User: The target is a coiled coil domain-containing protein from Sulfurospirillum, possibly one domain of it: MSDKELYIQKIQSEINEWKAQIELFRAKASSATADAKISINNNIKAFEEKVEEGKAKLEELSKSTESTFDSMKKTFETKWEIIKTAIKDTTKKLNA

The starting binder is a nanobody: EVQLVESGGGLVQAGGSLRLSCVASGISIALNILAWYRQPPGNERDWVATIWLGATLYADSVKGRFTVSRDNAKNTLYLQMNSLEPEDTATYYCWDDDNKIWGQGTLVTVSS

Backbone model:
């Protein structure tokens, strides 16, 4: 399996994990106070939008040529990592 | 019409501190992925820090020394730079990833 294929599989696995985590956030929001519910729902909406943008970028990466893959990956990675960090931070806050 | 304008750069001795500002106009930045980059003299533009929804991410070379933050009421992104080293000398740029817009840059020079 190529380095590109391994990277794409890793990111797809992370997307699946994040979708599951977002559903847990949604469940927590349904039982939260009014103020907490508003905050959680705003974050859920933002997460969903960025995850969908990430899926579209992943599709572009999967179709990339050998010469463009490394460049596209570099521009994708930082955005991907901040999304992961924001989801992790929200999980920690909601489990506290 | 949409602009990002950096300020706060200057000359500082090693070990010193600076706070950079990036004021946005024509857009609200509250929900955007925002970043700081820097371009050392004669080198490529390097990523420094990113902020989104309160989450932050830092390049290894600046962790523990730099803090990115945002004031939504002032529509302003900040970079607090402490324990500055000569290697931090660069032009610093803010970046709005949602709108794909760079600021004009502010020069930071750290003398030894």
């Amino acid at each position: 399996m190529s380095d590109k294929e391994l990277y794409i599989q890793k990111i797809q696995s992370e997307i699946n994990e994040w979708k599951a985590q977002i559903e847990l956030f949604r469940a927590k929001a349904s039982s939260a106070t009014a103020d907490a519910k508003i905050s959680i729902n705003n974050n859920i909406k933002a997460f969903e939008e960025k995850v969908e943008e990430g899926k579209a970028k992943l599709e572009e990466l999967s179709k990339s040529t050998e010469s463009t893959f490394d460049s596209m990956k570099k521009t994708f990675e930082t955005k991907w990592e901040i999304i992961k960090t924001a989801i992790k931070d929200t999980t920690k806050k909601l489990n506290a | 019409e949409v602009q990002l304008v950096e300020s706060g750069g200057g000359l500082v001795q090693a070990g010193g501190s600076l706070r950079l500002s990036c004021v946005a106009s024509g857009i609200s930045i509250a929900l955007n992925i925002l970043a700081w980059y820097r371009q050392p003299p004669g080198n490529e533009r390097d990523w420094v820090a990113t902020i989104w929804l309160g989450a932050t991410l830092y390049a290894d070379s600046v962790k523990g020394r730099f803090t990115v933050s945002r004031d939504n009421a002032k529509n302003t992104l900040y970079l607090q730079m402490n324990s500055l080293e000569p290697e931090d000398t660069a032009t610093y740029y803010c970046w709005d990833d949602d709108n794909k817009i760079w600021g004009q840059g502010t020069l930071v020079t750290v003398s030894s």

Where do they meet?

Model: On a helical surface formed by target residues 42–53 and 78–89. Target Ala46, Phe47, Ile82, Ile83 and Ala86 make a nonpolar patch, bordered by charged residues such as Lys50 and Lys79. Numbering runs sequentially along each chain, without an antibody scheme. All structures here are computed, and the effect of each edit is inferred from those predictions rather than measured. Each step edits the incumbent, the best binder so far.

User: What does Ala55→Leu do?

Model: Binder Ala55, in CDR2, rests against target Ile82, Thr85 and Ala86. The edit is expected to hurt badly, so the starting design stays. No reliable placement emerges for the nanobody, perhaps because leucine cannot fit where a methyl group sits close to the helix.

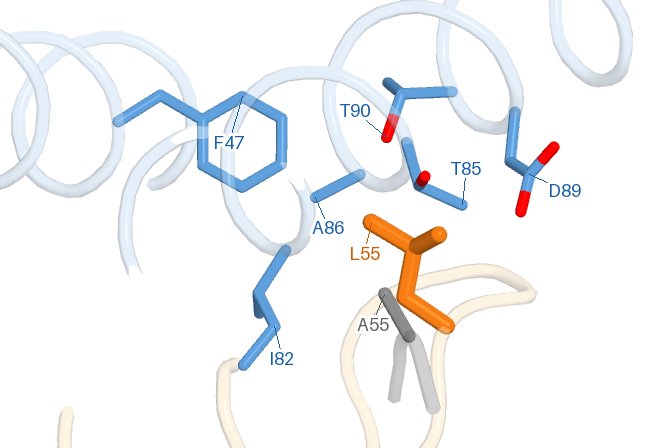
Ala55→Leu near target Ile82, Thr85 and Ala86, with the old side chain gray, the new one orange and target residues blue. Each close-up shows one of several predicted models, with close polar atoms joined by dashes; the text follows the consensus of the predictions, so the two can differ.

User: And Ile33→Tyr + Ala55→Tyr?

Model: Binder Ile33, in CDR1, touches target Lys50, Lys79 and Ile82, while binder Ala55 lies on the Ile82–Ala86 stretch. This variant is a much poorer predicted binder and is dropped. Its position on the target is uncertain. Either new ring could crowd the interface, and the pair does not show which is responsible.

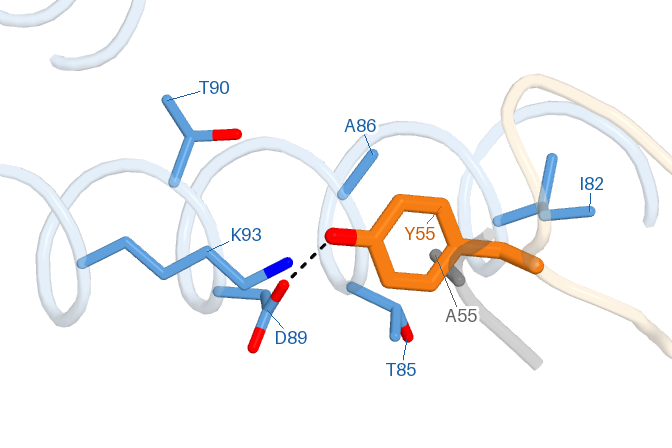
Ala55→Tyr beside target Ile82, Thr85, Ala86 and Asp89.

User: How does Trp52→Phe fare?

Model: Binder Trp52, in CDR2, sits centrally among target Ala46, Phe47, Lys50, Ile82, Ile83 and Ala86. The edit is predicted to stabilize the complex, and this variant becomes the incumbent. Phenylalanine keeps all those partners, while binder Ile33 now reaches target Ile83 and binder Leu53 reaches target Asn43. The smaller ring probably fills the nonpolar patch while letting its neighbors settle closer.

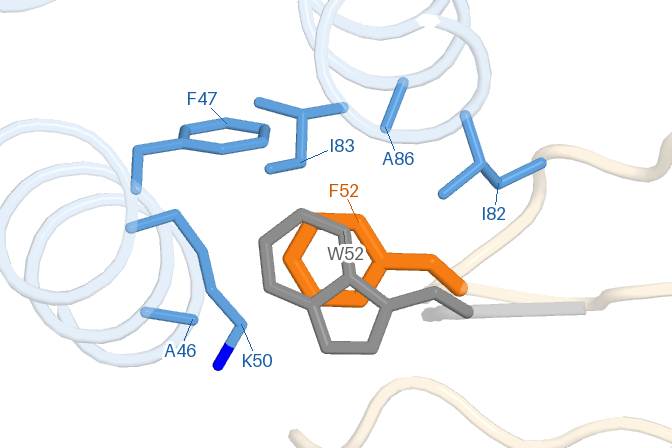
Trp52→Phe among target Ala46, Phe47, Lys50, Ile82, Ile83 and Ala86.

User: What about Ile51→Phe?

Model: Binder Ile51, in CDR2, only grazes target Ile82. The variant underperforms in silico by a wide margin and is set aside. The nanobody shifts, and its Phe51 meets Ala96 at the target's C-terminus. So little contact is at stake that the original interface hardly explains this; isoleucine may instead support the shape of the loop.

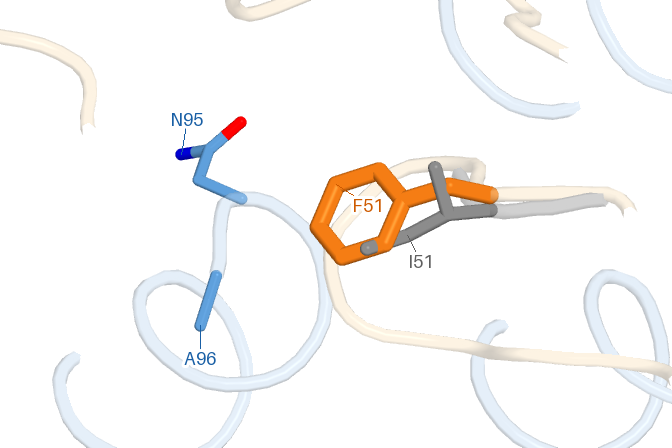
Ile51→Phe with target Asn95 and Ala96, the old binder overlaid on the new pose.

User: What happens with Thr50→Asn?

Model: Binder Thr50, in CDR2, leans on target Ile82. The edit is expected to make little difference, and the incumbent keeps threonine. Asparagine still touches target Ile82 and adds a hydrogen bond to the backbone of target Thr78. That bond may merely repay the cost of taking an amide out of water.

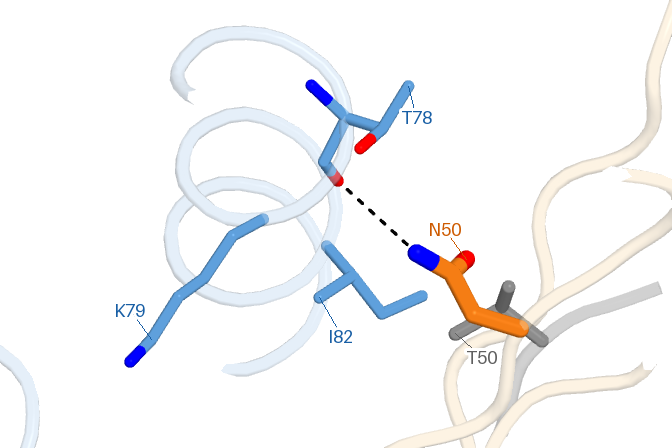
Thr50→Asn beside target Thr78, Lys79 and Ile82.

User: And Leu53→Phe?

Model: Binder Leu53, in CDR2, contacts target Asn43 and Phe47. The edit is predicted to destabilize the complex severely and is not kept. The ring retains both partners and adds target Ala46, but the nanobody moves. Binder Ile33 loses target Ile82, binder framework residue Trp47 loses target Thr78, and binder Phe52 loses target Ala46. Accommodating the ring seems to cost packing across the interface.

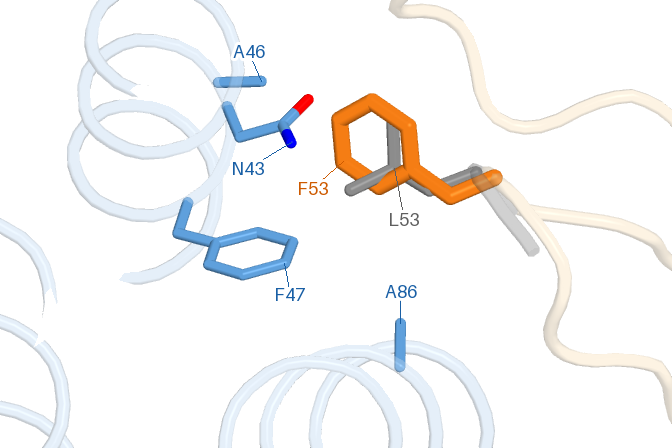
Leu53→Phe near target Asn43, Ala46, Phe47 and Ala86.

User: What comes of Thr50→Ile + Leu53→Glu?

Model: In the incumbent, Thr50 touches target Ile82, and Leu53 touches target Asn43 and Phe47. The result is a poorer predicted binder, so neither edit stays. Binder Ile50 contacts target Thr78 and Ile82. Binder Glu53 keeps target Phe47 but trades Asn43 for Ala86, and binder Phe52 loses target Ala46. A carboxylate against nonpolar surface is a plausible cost, though the isoleucine could contribute too.

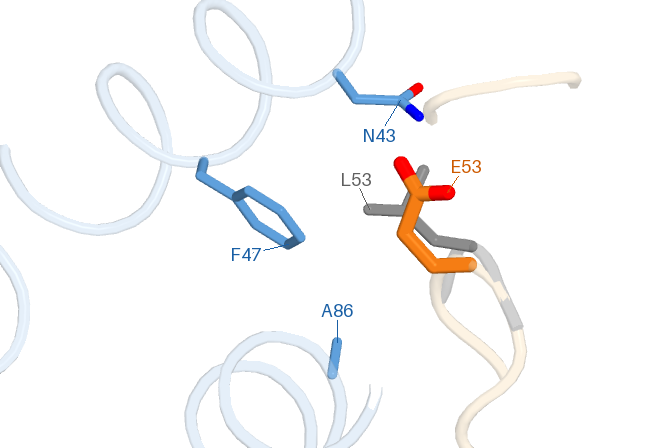
Leu53→Glu near target Asn43, Phe47 and Ala86.

User: How about Ile33→Gly + Leu53→Phe?

Model: Binder Ile33 now spans target Lys50, Lys79, Ile82 and Ile83, and binder Leu53 lies against target Asn43 and Phe47. Together the edits are expected to hurt greatly, and both are discarded. The prediction settles on no dependable arrangement. Glycine probably leaves a cavity, but Leu53→Phe already does badly alone, so glycine's share is unknown.

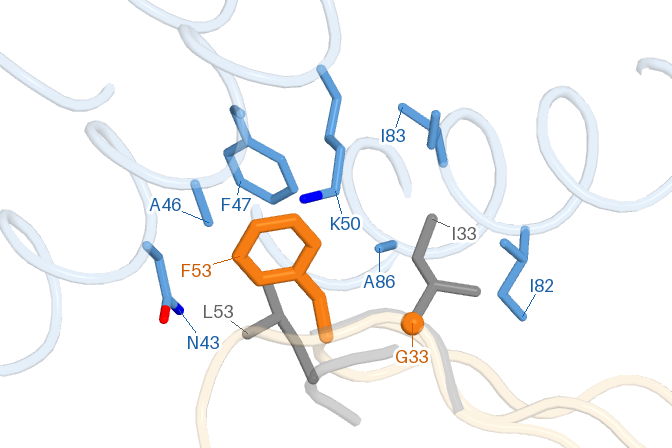
Ile33→Gly + Leu53→Phe overlaid on the earlier pose, with target Asn43, Phe47, Lys50, Ile82 and Ile83.

User: What does Ala55→His give?

Model: Binder Ala55 still nestles against target Ile82, Thr85 and Ala86. In silico, the variant greatly underperforms the incumbent, which stands. Histidine touches target Ala86 and Asp89 and hydrogen-bonds to target Asp89 and Thr90, but gives up Ile82 and Thr85. The new bonds apparently cannot replace alanine's close fit.

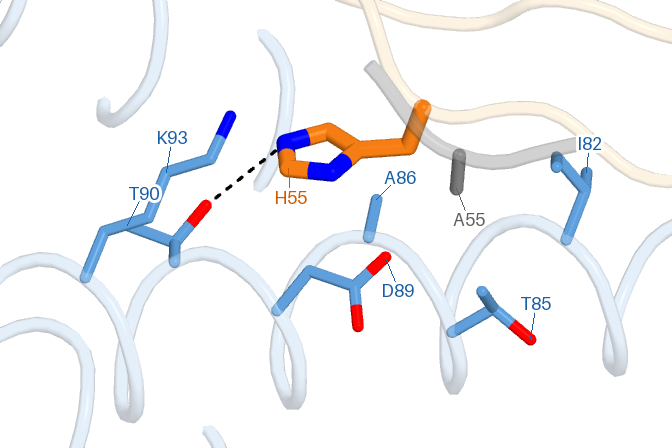
Ala55→His with target Ile82, Thr85, Ala86, Asp89 and Thr90.

User: And Leu31→Met + Leu53→Thr?

Model: Binder Leu31, in CDR1, contacts target Asn42 and Ala46, near where binder Leu53 meets target Asn43 and Phe47. The pair is predicted to be strongly destabilizing and is not carried forward. No trustworthy docking results. Threonine, shorter and more polar than leucine, may cover target Phe47 poorly, but its effect cannot be separated from methionine's.

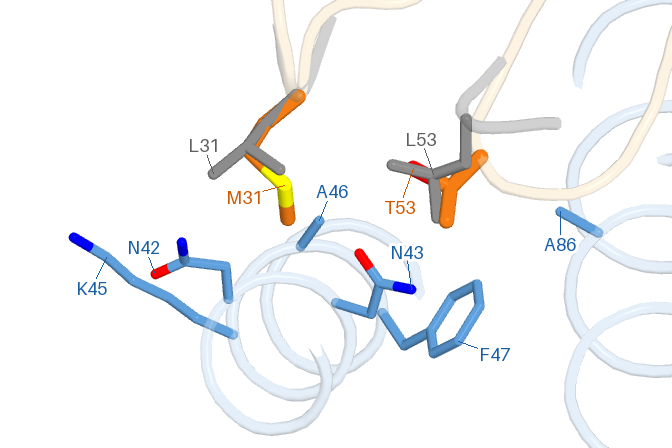
Leu31→Met + Leu53→Thr overlaid on the earlier pose, with target Asn42, Asn43, Ala46 and Phe47.

User: What about Ala30→Ser + Leu31→Ser?

Model: Binder Ala30, in CDR1, has no consistent partner, while binder Leu31 rests on target Asn42 and Ala46. The variant performs about as well in silico, leaving the incumbent in place. Binder Ser30 also lacks a steady contact, and Ser31 just brushes target Ala46 and Lys50. Binder Asp98 comes near the similarly charged target Glu53. Leucine's packing at this edge appears to contribute little.

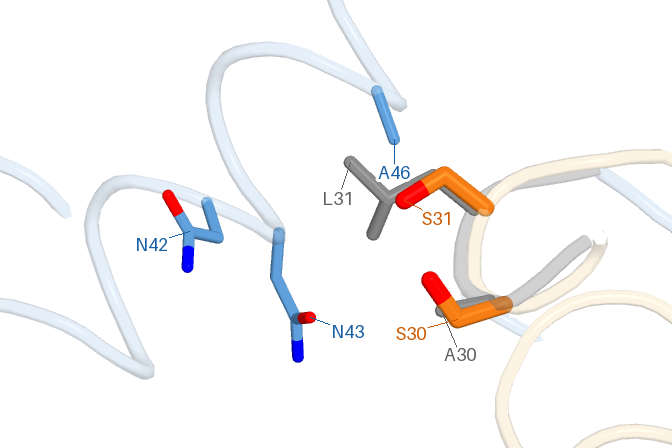
Ala30→Ser + Leu31→Ser near target Asn42, Asn43 and Ala46.

User: How does Ile51→Asp + Leu53→Val do?

Model: Binder Ile51 makes only a glancing contact with target Ile82, and binder Leu53 covers target Asn43 and Phe47. This is a far poorer predicted binder, and it is dropped. The nanobody cannot be placed with confidence. Aspartate may disturb nonpolar packing that supports the loop, valine may fit target Phe47 less well, or both.

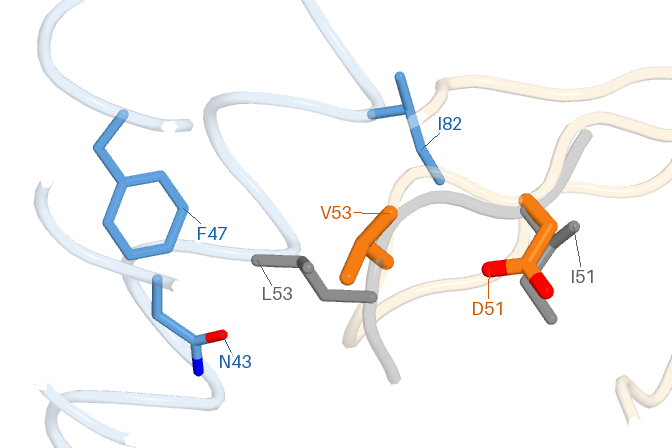
Ile51→Asp + Leu53→Val overlaid on the earlier pose, with target Asn43, Phe47 and Ile82.

User: And Leu31→Ser + Phe52→Pro?

Model: Binder Leu31 touches target Asn42 and Ala46, and binder Phe52 fills the patch around target Phe47, Ile82 and Ile83. The combination is expected to hurt severely, so the incumbent stays. No well-defined complex appears. Because Ser31 is tolerated alongside Ser30, proline is the likelier cause: it removes the central aromatic ring and constrains the loop backbone.

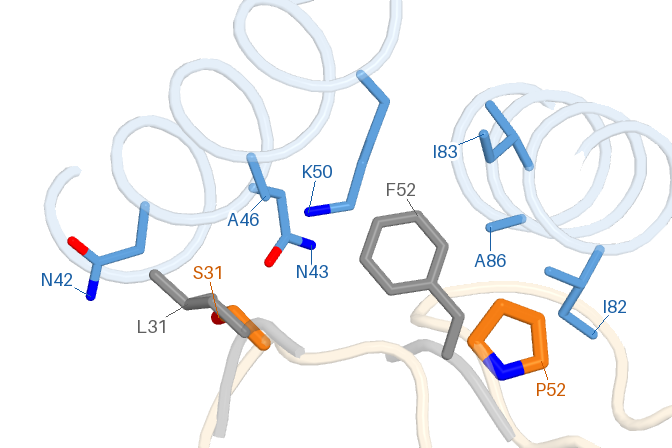
Leu31→Ser + Phe52→Pro overlaid on the earlier pose, with target Asn42, Ala46, Lys50, Ile82 and Ile83.

User: What does Ala55→Gly do?

Model: The methyl group of binder Ala55 contacts target Ile82, Thr85 and Ala86. Removing it is predicted to destabilize the complex greatly, and alanine is retained. The nanobody's placement becomes uncertain. Glycine offers no side chain for packing and may loosen the loop. Since larger residues also fare badly, the position seems to need a close size match.

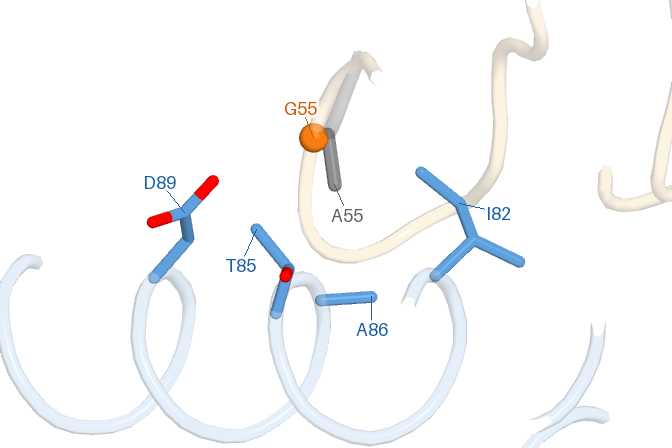
Ala55→Gly overlaid on the earlier pose, with target Ile82, Thr85, Ala86 and Asp89.

User: What about Ile33→Met + Asp98→Asn?

Model: Binder Ile33 lies against target Lys50, Lys79, Ile82 and Ile83, and binder Asp98, in CDR3, forms a salt bridge with target Lys50. The variant outperforms the incumbent in silico and replaces it. Methionine keeps the same partners, and asparagine hydrogen-bonds to target Lys50. Binder Asp97 gains a salt bridge to that lysine, and binder Lys100 gains one to target Glu53, although it also nears the positive Lys50. Binder Leu57 loses target Ile82. Methionine's flexibility may improve the fit, or the rearranged charges may pair better; neither edit can be credited alone.

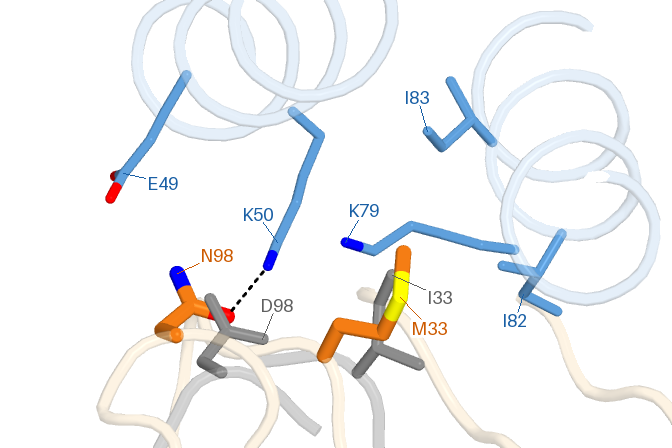
Ile33→Met + Asp98→Asn with target Lys50, Lys79, Ile82 and Ile83.

User: And Leu57→Glu + Asp97→Ser?

Model: Binder Leu57, in CDR2, touches target Thr78 and Glu81. Binder Asp97, in CDR3, forms salt bridges with target Lys50 and Lys79 while lying near the negative target Glu53. The variant is a much poorer predicted binder, and neither edit is kept. It has no reliable pose. Serine cannot sustain the salt bridges, and glutamate may be repelled by target Glu81; either could explain the loss.

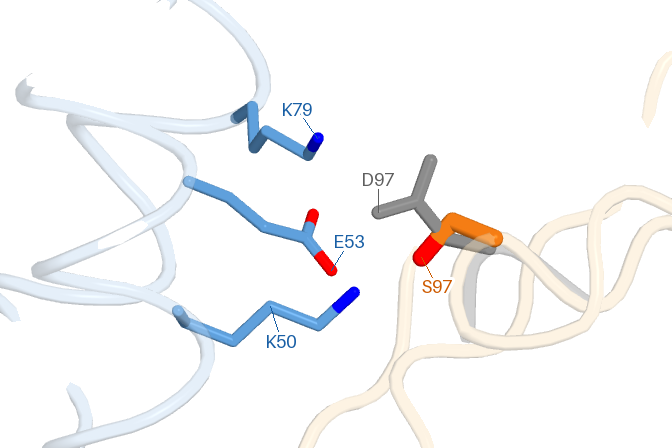
Asp97→Ser overlaid on the earlier pose, with target Lys50, Glu53 and Lys79.

User: Which design comes out best overall?

Model: The one carrying Ile33→Met + Trp52→Phe + Asp98→Asn. It is a far better predicted binder than the start, with a confidently modelled interface, though whether it really binds is unknown.

Its sequence is: EVQLVESGGGLVQAGGSLRLSCVASGISIALNMLAWYRQPPGNERDWVATIFLGATLYADSVKGRFTVSRDNAKNTLYLQMNSLEPEDTATYYCWDDNNKIWGQGTLVTVSS

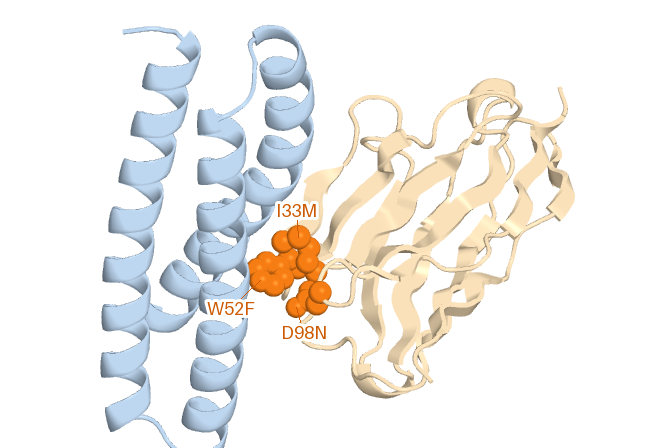
The whole final complex, with the target pale blue, the binder pale orange and side chains that differ from the start as orange spheres.

User: What does this target want from a binder?

Model: The predictions favor closely fitted nonpolar side chains at the center. Binder position 52 suits phenylalanine better than tryptophan, on the patch around target Phe47, Ile82 and Ile83. Beside it, they favor leucine at binder 53 against target Phe47, alanine at 55 against target Ile82, Thr85 and Ala86, and isoleucine at 51, perhaps for loop support.

Toward the target's Lys50 and Lys79, the best design places methionine at binder 33, a salt-bridging aspartate at 97 and a neutral hydrogen-bonding asparagine at 98, though each is only changed alongside another position. Binder Trp47 and Leu57 cover target Thr78. Binder positions 30 and 31 tolerate serines, and 50 tolerates asparagine, without predicted gain.

The predictions argue against enlarging or removing the side chain at binder 55 and against phenylalanine at 51 or 53. Less directly, they disfavor proline at 52, shorter or charged residues at 53, and losing Asp97 while placing an acid near target Glu81. An extra hydrogen bond is not expected to help if it costs the central packing.